The starting design is a 71-residue minibinder modelled against an Rrf2 family transcriptional regulator from the Terrabacteria group, on which it sits mainly through its third and fourth helices.

Target sequence: MKLSTKMRYGTRAMLDLALRQSSEPISLKEVAERQNVSQRYLAQLMTSLQAAGLVRAVRGAKGGYELASPPEEITLRQIFEVLEGSEGFVDCTTYPGLCDKFDVCATQEIWARMYASCMQILEETSLADLARRVREKQAASAAMYHI

Starting design: GPNAEYELDYDAFERFLAEHHPRLARRYRARKRARGRRARTSAALFNILMEVFEEEGEDLNRVILEWEAAQ

On helix 3, the binder's Phe46, Met50 and Glu54 run from target Gln44 and Tyr41 across to Lys6, Thr5 and Ser4. Binder Asp59, in the following loop, hydrogen-bonds to target Tyr9. Helix 4 covers the target's Asn36–Ser38 loop and Tyr41, and its Glu68 forms a salt bridge with target Arg40. The binder's N-terminal loop reaches target Leu28, Gln39, Arg40 and Ala43.

All structures and outcomes here are computed, not measured. Each variant edits the binder and is compared with the reference, the best design up to that point.

E5T/D59S ranks far lower than the starting design and cannot be placed reliably on the target. Binder Glu5 has no steady contact to lose, whereas Asp59 lies against target Thr5 and hydrogen-bonds to Tyr9. A shorter, uncharged serine may be unable to fill that role.

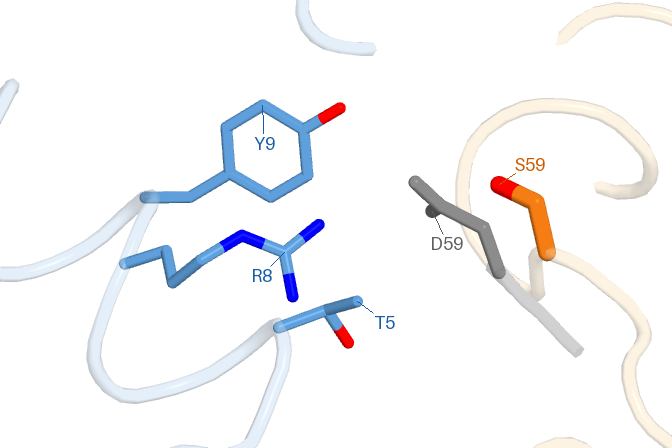
D59S beside target Thr5, Arg8 and Tyr9, with the old side chain gray, the new one orange and the target's residues blue. These views use one predicted model apiece and draw its polar contacts as dashes; some don't hold up in repeat predictions, and the text doesn't count them.

L8M/F46W ranks higher and becomes the reference. Binder Met8 rests on target Arg40 as leucine did, and Trp46 keeps the contacts with target Tyr41 and Gln44, where its larger ring may cover more surface. Binder Trp67 and Glu68 also settle against Arg40, although Glu7 and Glu54 lose their hydrogen bonds to the target.

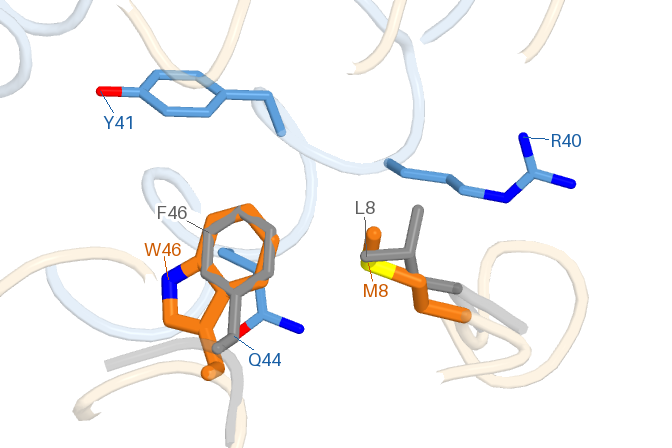
F46W and L8M with target Arg40, Tyr41 and Gln44.

With L65K/E68I, the design ranks far lower and has no dependable binding mode. Lysine brings charge to where binder Leu65 covers target Asn36 and Ser38. Isoleucine can make neither Glu68's hydrogen bond to target Ser38 nor its salt bridge with Arg40. Either change could be responsible.

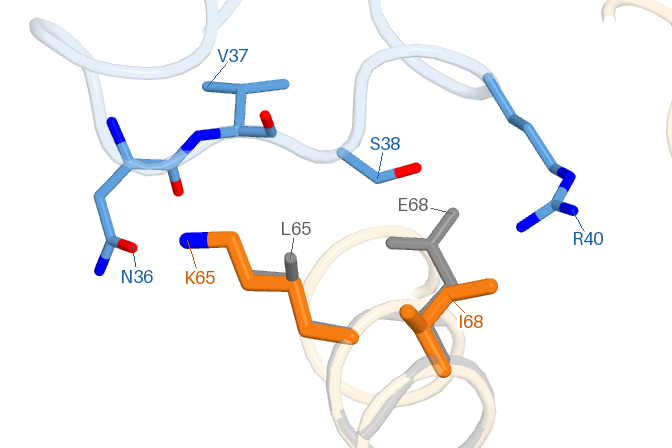
L65K and E68I, laid onto the reference pose, near target Asn36, Ser38 and Arg40.

Y6F/E54H/N61L also ranks far lower, with an uncertain placement. Phenylalanine lacks the hydroxyl of binder Tyr6, which hydrogen-bonds to target Gln39, while Glu54 only grazes target Ser4 in this reference. The likeliest cost is binder Asn61, whose hydrogen bonds to target Tyr9 and the backbone of Asn36 and Ser38 a leucine side chain cannot supply.

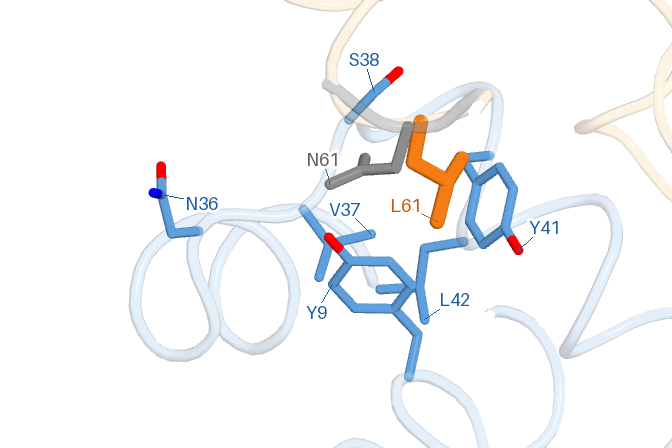
N61L, laid onto the reference pose, among target Tyr9, Asn36, Val37, Ser38 and Tyr41.

The L60M/W67D variant ranks lower. Binder Met60 still meets target Tyr41, but Asp67 loses the tryptophan's contact with target Arg40, and Glu68 no longer hydrogen-bonds to target Ser38. Despite its complementary charge, aspartate may be too short to replace a broad ring lying against the arginine.

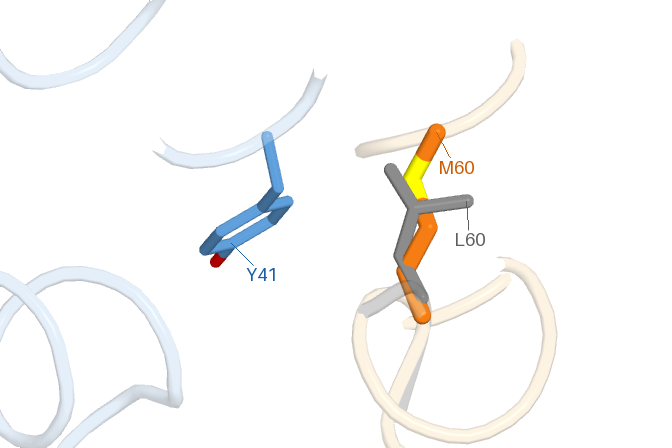
L60M next to target Tyr41.

A4D/Y6D/M50D ranks higher, and all three edits are carried forward. Binder position 4 stays off the interface, and Asp6 keeps target Gln39 and Ala43 while giving up Leu28 and Arg40. Binder Asp50 trades methionine's contact with target Tyr41 for a salt bridge with Lys6, and Glu54 regains its hydrogen bonds to target Thr5. Added negative charge plausibly suits this basic surface, though no edit is isolated.

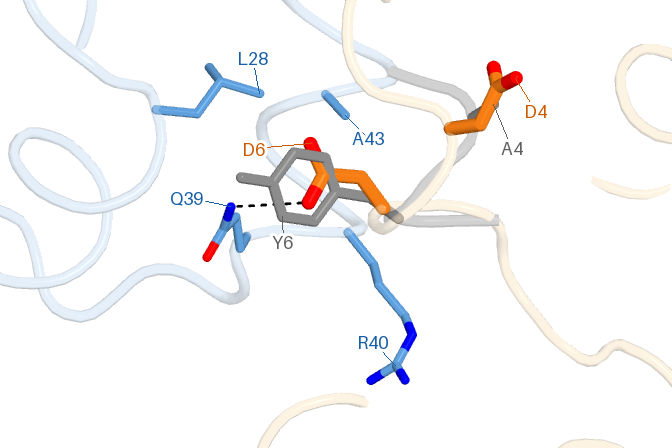
Y6D and A4D with target Leu28, Gln39, Arg40 and Ala43.

Y10F/I64L ranks higher than that design and replaces it as the reference. Binder Phe10 loses tyrosine's faint contact with target Gln44, and Leu64 touches target Ser38 and Tyr41 as isoleucine did. Nearby, binder Trp46 reaches target Arg40, Asn61 recovers a hydrogen bond to the target's Asn36 backbone, and Asp50 exchanges its salt bridge for a hydrogen bond to target Tyr41. The gain may reflect subtly better seating, since the edited residues add no contacts.

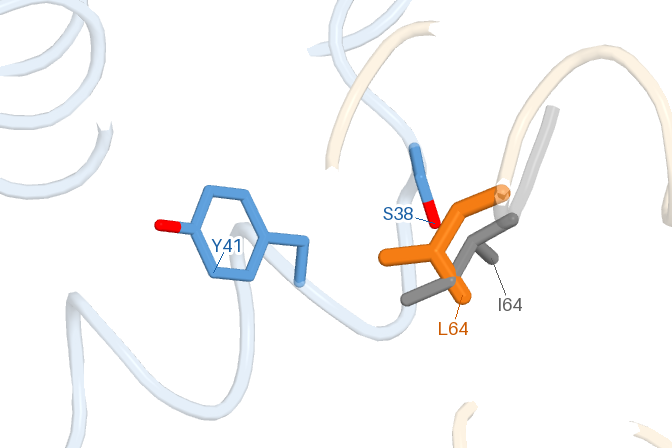
I64L against target Ser38 and Tyr41.

For W46Y/N61L, the design ranks far lower and its pose is unresolved. Tyrosine offers a smaller ring than binder Trp46, which spans target Arg40, Tyr41 and Gln44. Leucine again removes the amide of binder Asn61, and its recurrence casts suspicion on that edit.

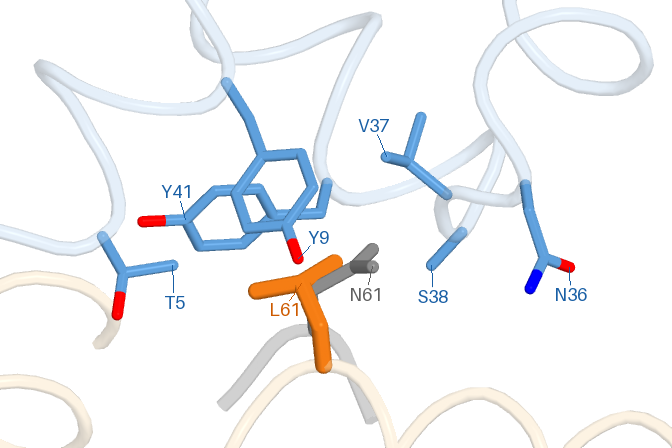
N61L with target Tyr9, Asn36, Val37, Ser38 and Tyr41.

D6N/N61Y ranks far lower too, without a trustworthy model of the complex. Binder Asp6 only brushes the target in the reference, so little direct contact is at stake there. Tyrosine at binder position 61 can hydrogen-bond, but is probably too long for the site between target Tyr9 and the Asn36–Ser38 loop.

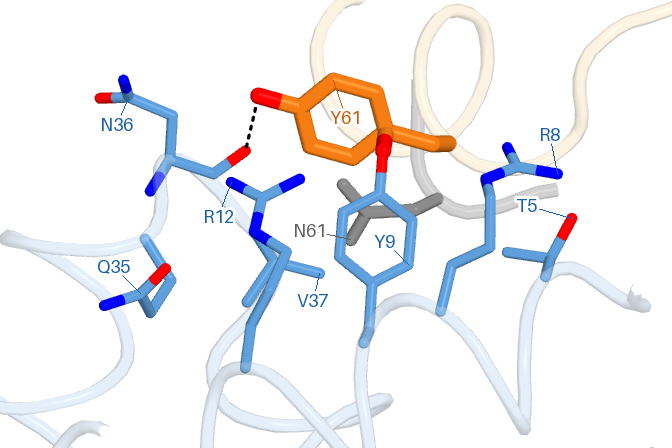
N61Y near target Tyr9, Asn36 and Val37.

Combining L60Y/W67R gives a variant that ranks far lower and finds no clear seat. Tyrosine may crowd target Tyr41, where binder Leu60 rests, while arginine replaces Trp67 with a positive charge beside target Arg40. Their effects cannot be separated.

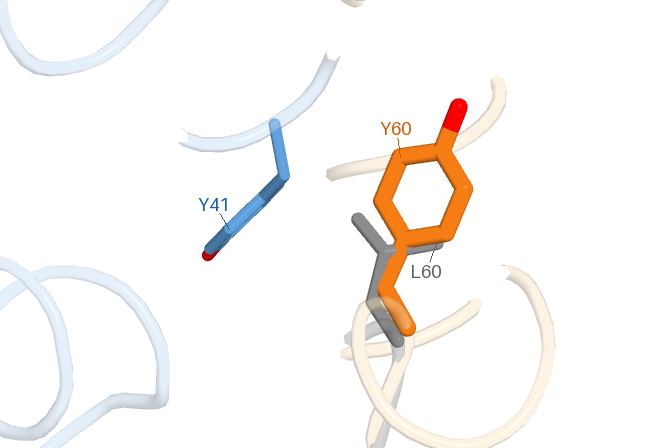
L60Y beside target Tyr41.

D50V/N61W ranks far lower, and its position on the target is in doubt. Valine cannot reproduce the hydrogen bond from binder Asp50 to target Tyr41. Tryptophan puts a bulky ring where the small amide of binder Asn61 meets the target's loop backbone, so both edits may contribute.

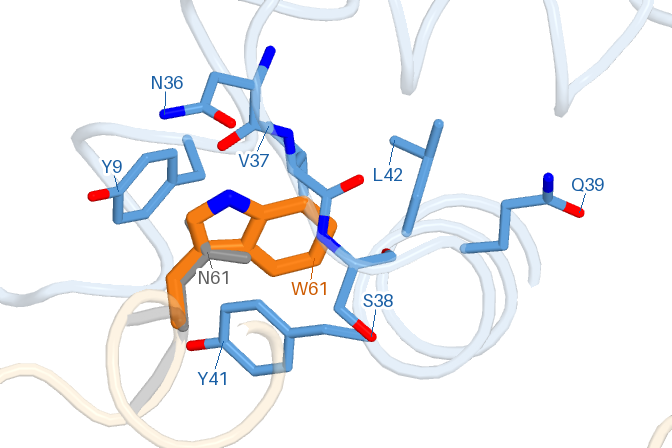
N61W, laid onto the reference pose, among target Tyr9, Asn36, Val37, Ser38 and Tyr41.

P2T/D50V likewise ranks far lower. Binder position 2 makes no steady contact before or after, which points to position 50. There valine still touches target Lys6, but the hydrogen bond to target Tyr41 and the complementary charge are gone. A new hydrogen bond from binder Trp46 to target Gln44 evidently does not compensate.

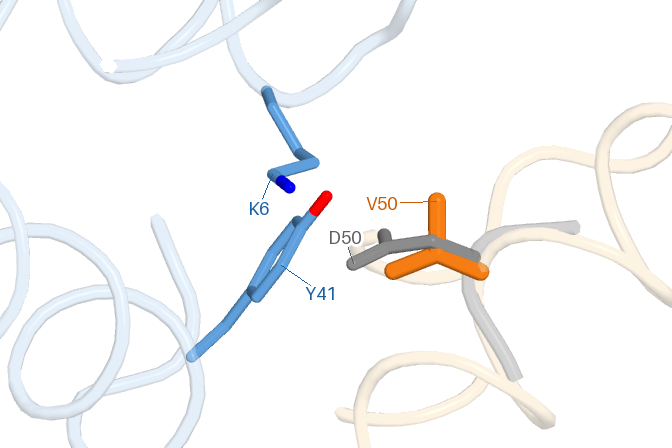
D50V with target Lys6 and Tyr41.

The D59I/N61Q pair ranks far lower. Binder Asp59 forms a salt bridge with target Arg8 and a hydrogen bond to Tyr9 in the reference, and isoleucine retains neither. Binder Gln61 keeps its hydrogen bond to the target's Ser38 backbone but loses those to Tyr9 and Asn36. Even an amide one carbon longer appears to fit poorly, although the loss of Asp59 could explain much of the drop.

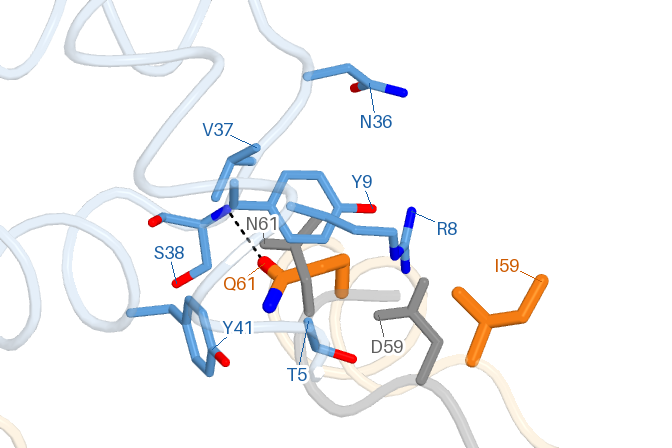
N61Q and D59I with target Arg8, Tyr9, Asn36, Ser38 and Tyr41.

L64K/L65M ranks far lower, leaving the binding mode undetermined. In the reference, binder Leu64 lies on target Ser38 and Tyr41, and Leu65 on Asn36 and Ser38. A lysine enclosed at position 64 would probably be costly, and flexible methionine may cover the loop less well.

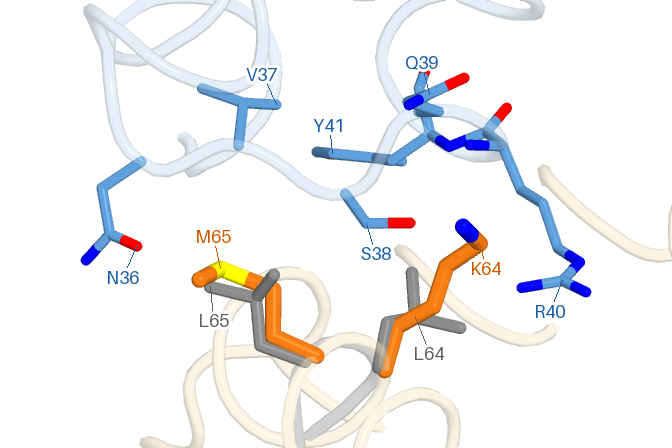
L65M and L64K, laid onto the reference pose, over target Asn36, Ser38 and Tyr41.

P2S/M8L/E54D ranks about level with the reference and is not adopted. Binder position 2 remains away from the target, and Leu8 touches target Arg40 as methionine does. Binder Asp54 preserves glutamate's contact with target Ser4 and its hydrogen bonds to Thr5, so the shorter acid seems adequate here.

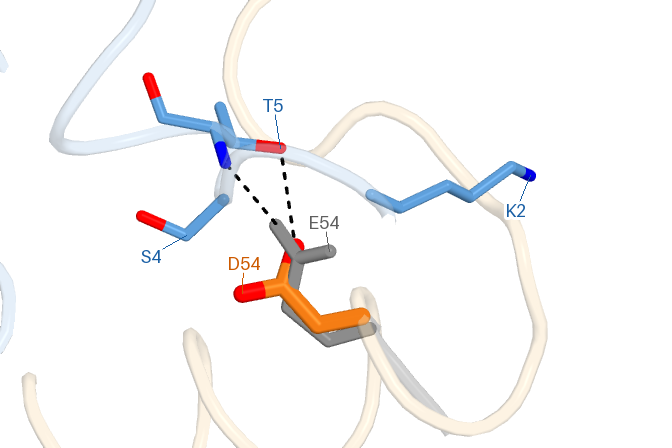
E54D with target Lys2, Ser4 and Thr5.

E54Y/R62K leaves the ranking essentially unchanged, and the reference stands. Binder Tyr54 gives up the hydrogen bonds to target Thr5 but keeps Ser4, leans on Lys2 and hydrogen-bonds to its backbone, apparently an even exchange. Binder Lys62 just skims target Tyr9, where arginine had no steady contact.

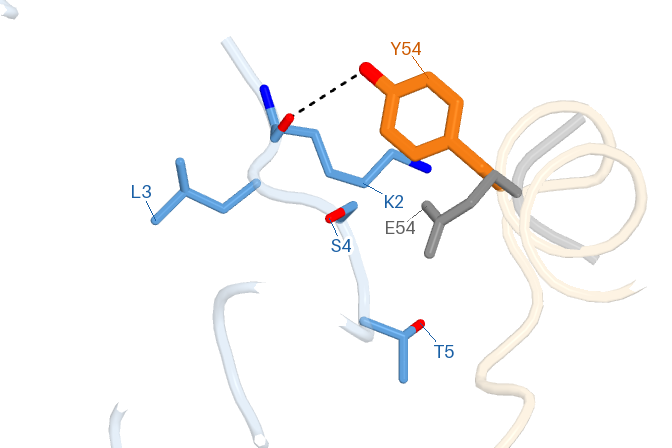
E54Y alongside target Lys2, Ser4 and Thr5.

With E54D/L60K, the variant ranks far lower. Binder Lys60 still touches target Tyr41, but Asp54 now loses its contacts, Asp50 its hydrogen bond to Tyr41, and Asp59 its salt bridge with target Arg8. Since E54D was tolerated earlier, the likelier cause is a positive charge replacing the nonpolar Leu60 and unsettling its neighbours.

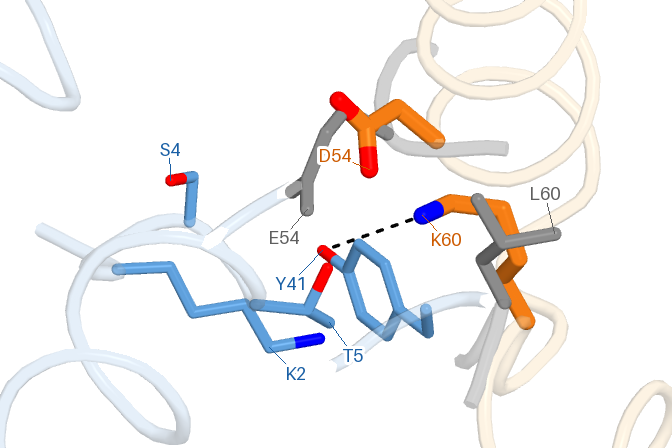
E54D and L60K with target Ser4, Thr5 and Tyr41.

E7K/M8L ranks about the same as the reference and is not carried forward. Binder Lys7 turns a glancing contact with target Arg40 into a hydrogen bond through its own backbone, which requires no particular side chain. Leu8 again holds methionine's contact with Arg40, suggesting that F46W mattered more in the earlier gain.

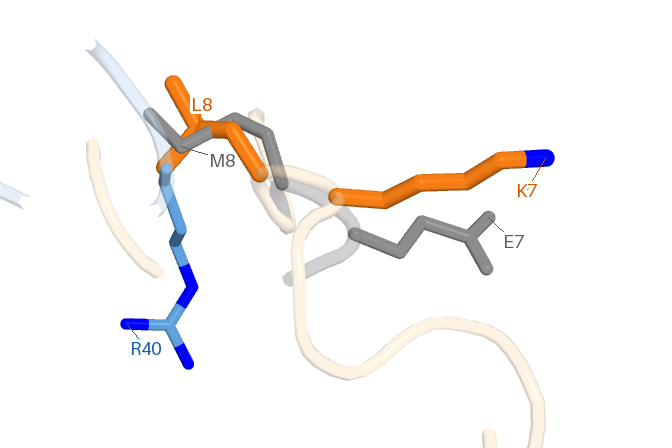
M8L and E7K beside target Arg40.

E54N/E68K ranks lower. Binder Asn54 stays against target Ser4 without the hydrogen bonds to Thr5. Binder Lys68 loses all of glutamate's contacts, including the hydrogen bond to target Ser38 and the salt bridge with Arg40. Because Tyr54 managed without the Thr5 bonds, the charge reversal at position 68 is the more probable cause.

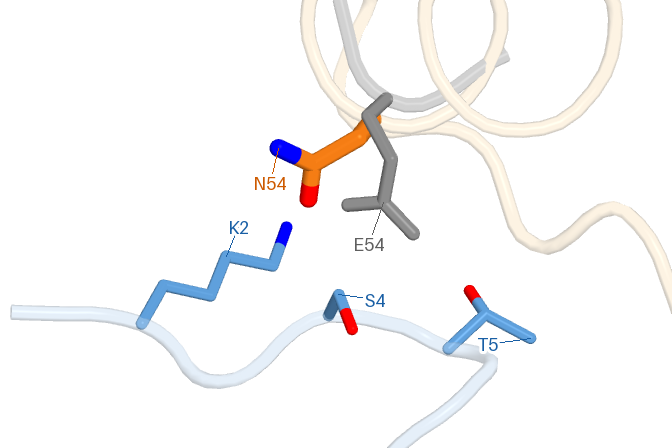
E54N with target Lys2, Ser4 and Thr5.

The best design overall is the reference reached with Y10F/I64L, carrying A4D/Y6D/L8M/Y10F/F46W/M50D/I64L in total. It ranks far higher than the start, and its interface is predicted with confidence.

Final design: GPNDEDEMDFDAFERFLAEHHPRLARRYRARKRARGRRARTSAALWNILDEVFEEEGEDLNRVLLEWEAAQ

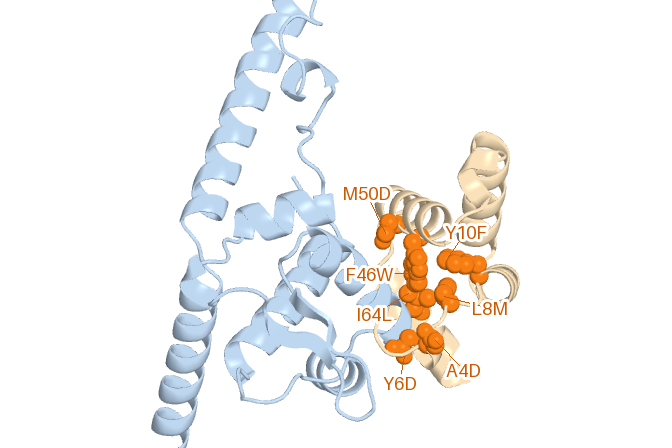
The final complex, with the target pale blue, the binder pale orange and side chains that differ from the start as orange spheres.

For this target, the predictions favor a binder with a small amide at position 61, hydrogen-bonded to target Tyr9 and the Asn36–Ser38 backbone. Around it they favor acids facing the target's basic residues: Asp50 by Lys6 and Tyr41, Asp59 by Arg8 and Tyr9, and Glu68 by Arg40 and Ser38. Leucines at binder positions 60, 64 and 65 cover target Tyr41 and the adjoining loop, while tryptophans at 46 and 67 lie against target Arg40, with Trp46 also reaching Tyr41 and Gln44. Binder position 54 accepts glutamate, aspartate or tyrosine, and position 8 either leucine or methionine.

The predictions disfavor larger or nonpolar replacements for binder Asn61, removal of the acids at 50, 59 or 68, and positive charge at 60, 64, 65, 67 or 68. Because every variant combines edits, these preferences are inferred, and they are firmest where several variants agree.